# Mutating a minibinder against a DUF5063 protein

The target was a DUF5063 domain-containing protein from Deinococcus.

Target sequence: MKLETAVMLARVRRVHAALLDRGDLTAGALADLLVDLRQEVQGLPFGVPDADDLPREAYRDLRARIARAWPEPGFYDPATGRALGHCDLPAEIGDALDDLTDLTLDLGTALALADTDEADALAWLRFSHDAHWGDHVQDVTRHLRWLG

Starting binder: PFYFKNKFELYKVQFEVILDAFEEKKENGELSDDTIEEIEDTIDEYYDAFDDNDVEEMYEALLSLADLLNQ

A model of the two together, with the target as the first chain:
């Protein structure tokens, strides 16, 4: 593994916290954190979580928290990152708050699994990247960089 | 939303992810013929376990598949 387990989980905690409590971060700074996280997760080996329960927060509650912390992101053109209203009508429309909320949910599950078994947390992180949040992060990063 | 009621549902999606990774690695020439054969045999074991709703055997097959892909 390219990173130690503890270092990976500390990075996951940092990104999860930034999504929920922005501090002084710009949208561009969040983009950099997300790109770095995705690169590290893509280096993890395939694994299979062995968890009886997968903890899950309510999507709507997290979406509201993220919208308060990050009011600028919105609907956007995934190909360019430009907000709707600043581009020609795109073939597909990205939803940045949905992308960030989906990521926050999956990172939160990884952190909860880490309380029981760090190997399960890493296996979940790689799996959820491949099945769910990885492409969303790739798309939303363009929007976050456009916002600056 | 990305949600799983239990291990059986989780493992079904994990298997789909593993199959996609297998096909990609095979297409890119990253797997030996012997490894491809072992993977295909283990896929058969997974389907046998799936047909029986044997979650523990599904898990063991998935672990074997992951190990073969990680080599």

All structures and effects on binding described here were computed, not measured.

## L to N at position 69

Set against the reference, initially the starting binder, L to N at position 69 was at a disadvantage in predicted binding. In helix 3, both side chains touched target F46, but a polar amide probably suited that aromatic ring less well than leucine did.

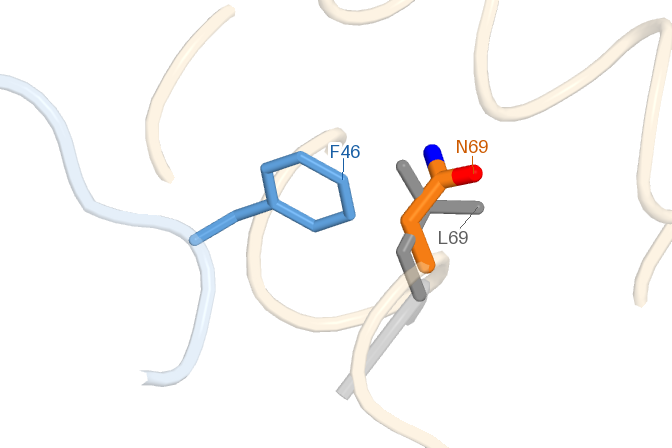
L to N at position 69 beside target F46, with the old side chain gray, the new one orange and the target blue. Dashes in these pictures mark polar contacts in a single prediction; some don't hold up in repeat predictions, and the text doesn't count them.

## K to Y at position 7

Placed in the reference, K to Y at position 7 shifted predicted binding sharply for the worse. K7, in helix 1, had formed salt bridges with target D50 and D52. The candidate could not be positioned reliably, but losing the positive charge beside this acidic loop was a plausible cause.

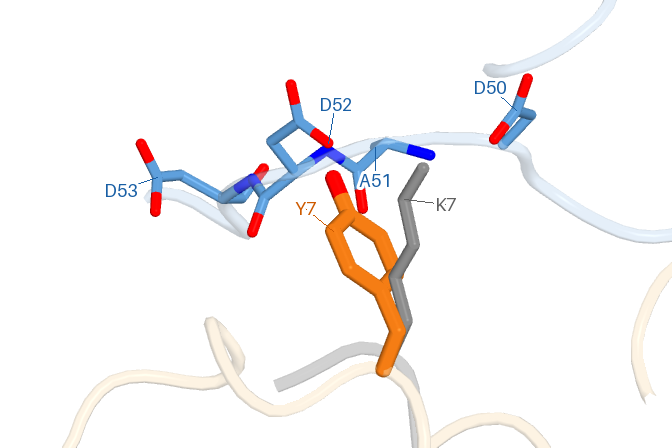
K to Y at position 7, overlaid on the reference pose, with target D50, A51, D52 and D53.

## L to K at position 10

After L to K at position 10, predicted binding was worse than the reference's. This helix 1 residue still touched target F127 and gained hydrogen bonds to the backbone of target P49 and A51. Those bonds may not have repaid the cost of partly burying a charge.

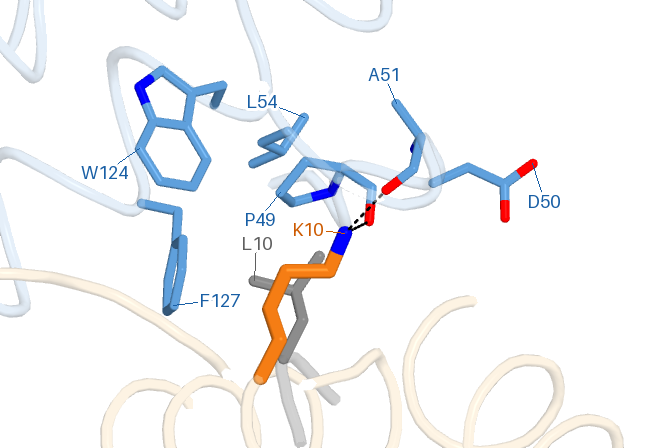
L to K at position 10, with target P49, A51 and F127.

## N to M at position 70

Carrying N to M at position 70, the candidate was expected to bind far more weakly than the reference. N70, in helix 3, had rested against target P45 and F46 and hydrogen-bonded to the latter's backbone. Methionine's side chain cannot donate such a bond, a possible explanation, though its placement was uncertain.

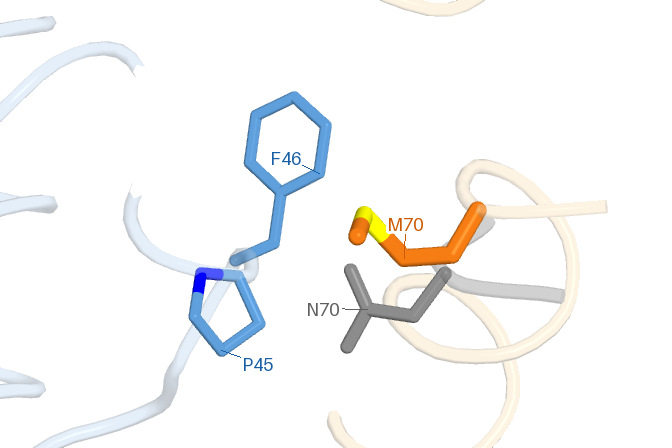
N to M at position 70, with target P45 and F46.

## F to W at position 4

The candidate bearing F to W at position 4 underperformed the reference in the predictions. This loop residue stayed against target W124 and F127 and added a backbone hydrogen bond to target R56. Binder Y3 reached target L105, while binder F2 lost target S128, suggesting that the larger ring displaced the loop.

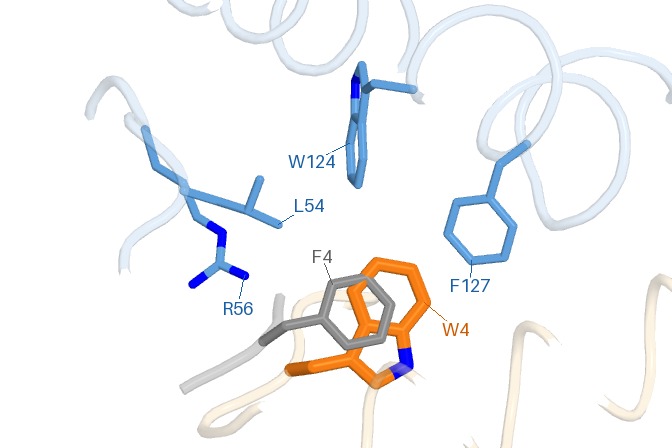
F to W at position 4, with target R56, W124 and F127.

## Y to K at position 59

Comparing Y to K at position 59 with the reference, the predicted advantage went to the candidate. The helix 3 tyrosine had lain against target V48 and D50, whereas lysine formed a salt bridge with that aspartate. Binder I18 also met target F46. Charge pairing probably drove the gain, and this candidate became the reference.

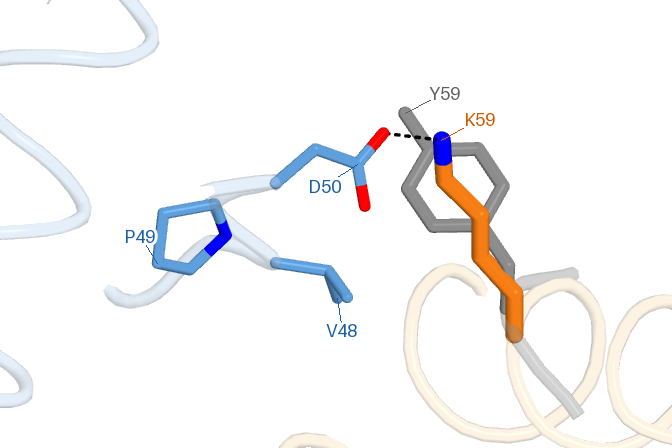
Y to K at position 59, with target V48, P49 and D50.

## K to P at position 7

Introduced into the new reference, K to P at position 7 shifted modelled binding unfavorably. Proline touched target A51 but gave up the salt bridges to target D50 and D52. As with tyrosine, the missing charge was a likely cause, and proline can also strain a helix.

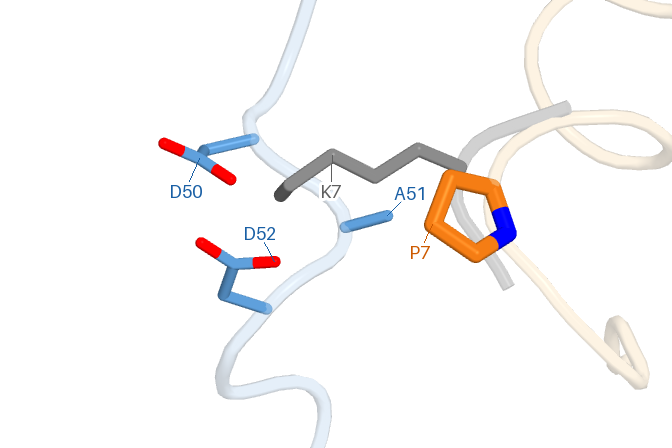
K to P at position 7, with target D50, A51 and D52.

## L to T at position 69

Computed binding after L to T at position 69 fell below the reference's. Threonine still reached target F46, but binder I18 no longer did. Together with the asparagine result, this suggested that the ring preferred a larger, fully nonpolar neighbor.

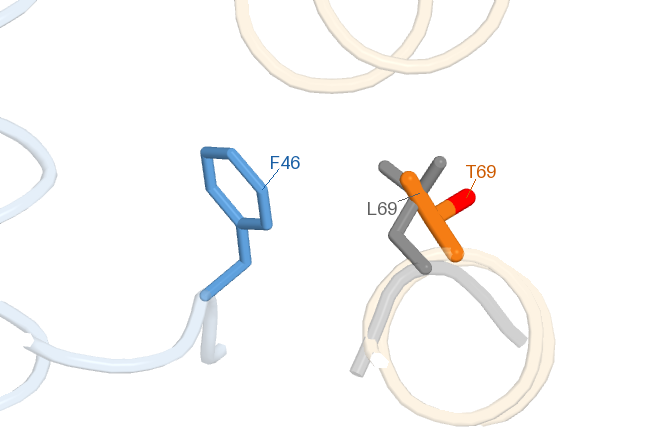
L to T at position 69, with target F46.

## Q to M at position 14

With Q to M at position 14, the candidate was predicted to bind much like the reference, which was retained. Both helix 1 side chains touched target V48, P49 and F127, while contacts elsewhere came and went. Their similar length may have mattered more than polarity.

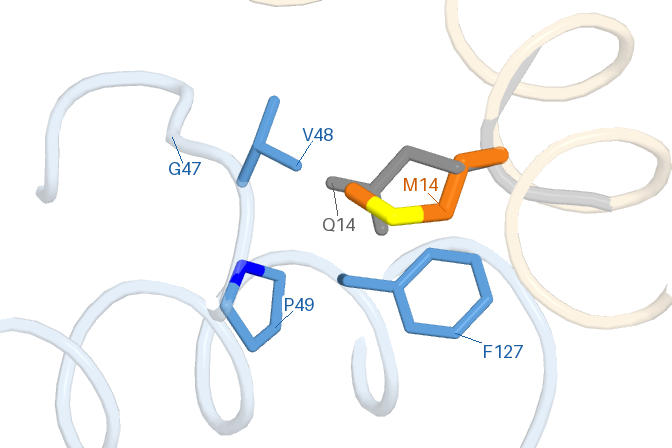
Q to M at position 14, with target V48, P49 and F127.

## F to V at position 50

The binder bearing F to V at position 50 performed like the reference in the predictions, and the mutation was dropped. Neither side chain, in helix 2, steadily touched the target. A new contact between binder F4 and target D52 brought no evident benefit.

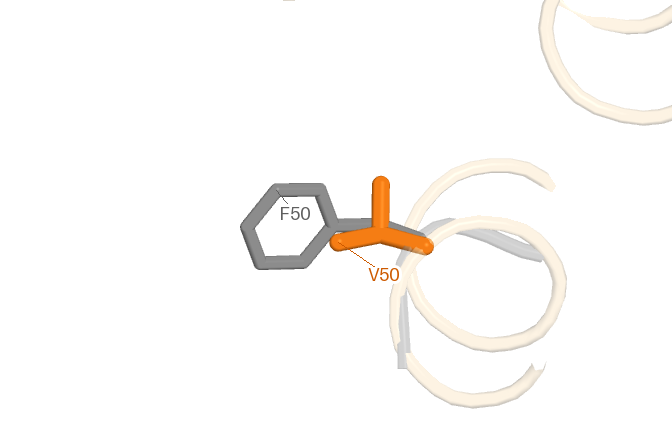
F to V at position 50, with no target residue close enough to draw.

## E to K at position 23

E to K at position 23 tied with the reference in predicted binding and was not kept. This helix 1 position made no lasting target contact before or after, probably explaining why reversing its charge mattered so little.

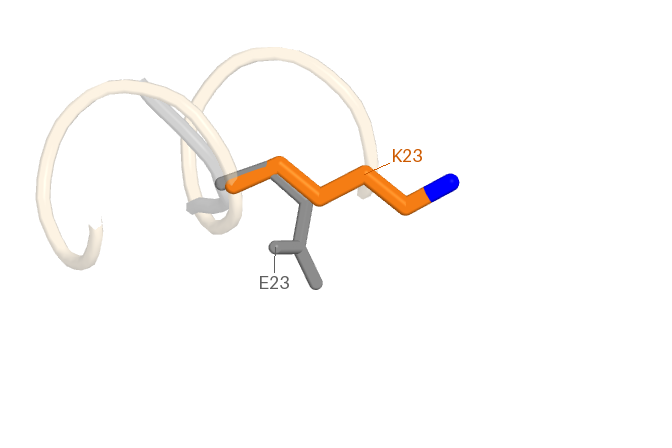
E to K at position 23, with no target residue close enough to draw.

## N to Y at position 70

Placing N to Y at position 70 in the reference greatly weakened predicted binding. Tyrosine touched target F46 but lost the hydrogen bond to its backbone and the contact with target P45, and several helix 1 contacts changed. Like methionine, it pointed to a need for asparagine's compact amide.

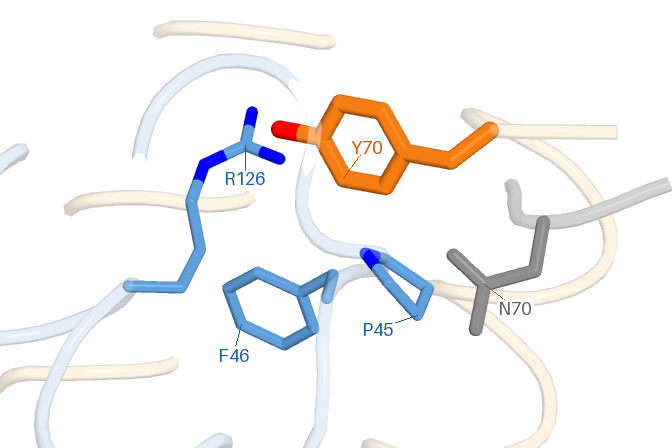
N to Y at position 70, with target P45, F46 and R126.

## V to W at position 13

Modelled binding after V to W at position 13 was far worse than the reference's. From helix 1, valine had touched target F127, and tryptophan reached target A131 as well. However, binder L10 lost target D50 and binder I18 lost target F46, so the bulky ring may have nudged the helix out of place.

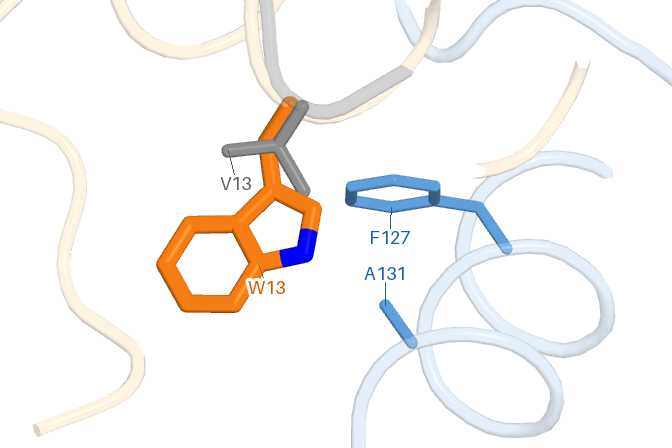
V to W at position 13, with target F127 and A131.

## V to A at position 13

Carrying V to A at position 13, the candidate was expected to bind more strongly than the reference. Alanine preserved the contact with target F127, although binder L10 lost its own. The contacts did not explain the gain, but the contrast with tryptophan suggested limited space. This candidate, which retained K59, became the reference.

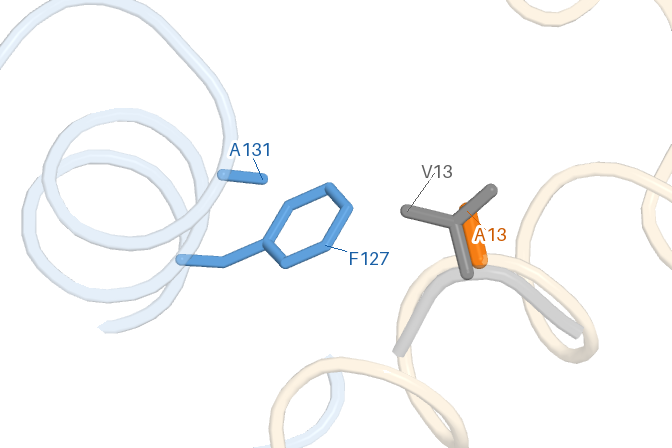
V to A at position 13, with target F127 and A131.

## F to T at position 2

The candidate with F to T at position 2 was predicted to underperform the reference. In the binder's opening loop, phenylalanine had nestled among target D106, W124, F127, S128, A131 and H132. Threonine hydrogen-bonded to target D106 and touched target W124, but probably left much of this aromatic patch unfilled.

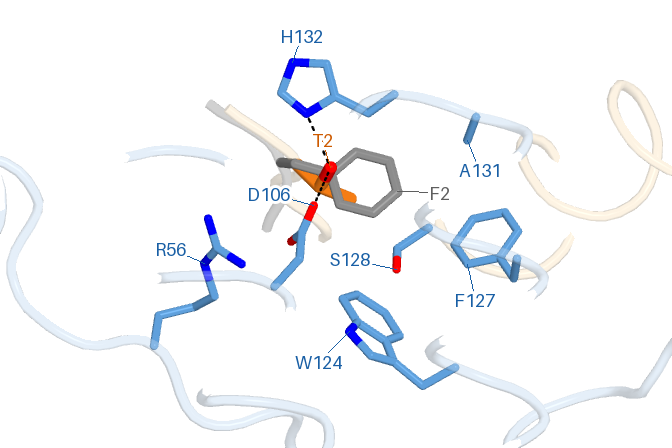
F to T at position 2, with target D106, W124, F127 and H132.

## Y to V at position 11

Y to V at position 11 left the reference with a large advantage in predicted binding. The helix 1 tyrosine had leaned on target V48 and hydrogen-bonded to target D50. Valine made no steady target contact, presumably because it lacked both the reach and the hydroxyl group.

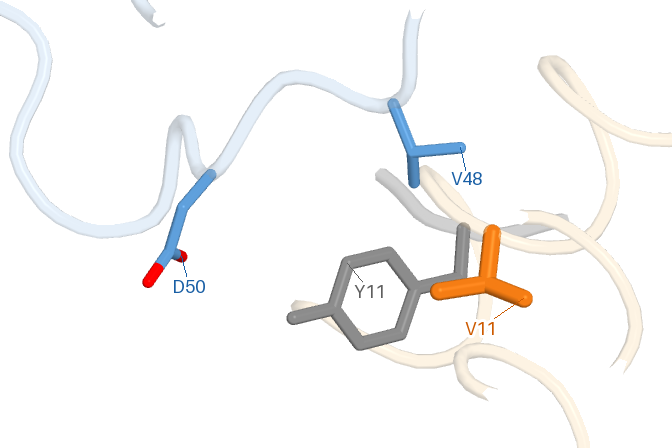
Y to V at position 11, with target V48 and D50.

## The final design and what the target wants

The best design combined Y to K at position 59 with V to A at position 13. Its interface was modelled with confidence, and its predicted binding was far better than the starting binder's.

Final binder: PFYFKNKFELYKAQFEVILDAFEEKKENGELSDDTIEEIEDTIDEYYDAFDDNDVEEMKEALLSLADLLNQ

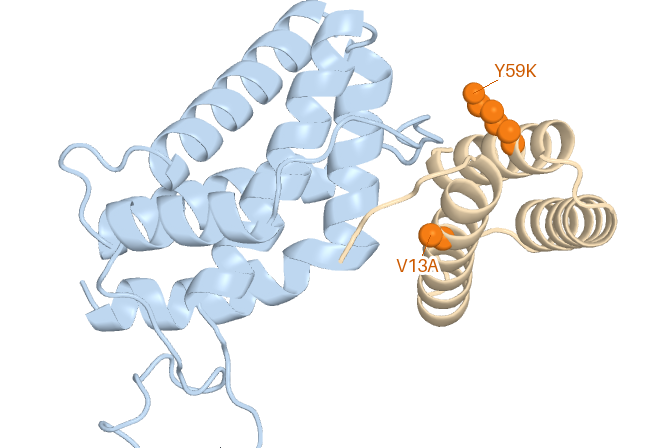
The final complex, with the target pale blue, the binder pale orange and the mutated side chains as orange spheres.

Along the target's acidic loop, the predictions favored binder lysines at position 7, facing target D50 and D52, and position 59, facing target D50, together with a tyrosine at position 11. Around target F46, they favored a hydrophobic leucine at binder position 69 and a hydrogen-bonding asparagine at 70. Against the target helix bearing W124 and F127, they preferred phenylalanines at binder positions 2 and 4, leucine at 10 and a small alanine at 13, while position 14 accepted glutamine or methionine.

The predictions argued most strongly against putting bulk at binder position 13, replacing the amide at 70, shortening the tyrosine at 11 or removing the charge at 7. They also disfavored small polar residues at 2 and 69, tryptophan at 4 and lysine at 10, even where the mutation added a hydrogen bond.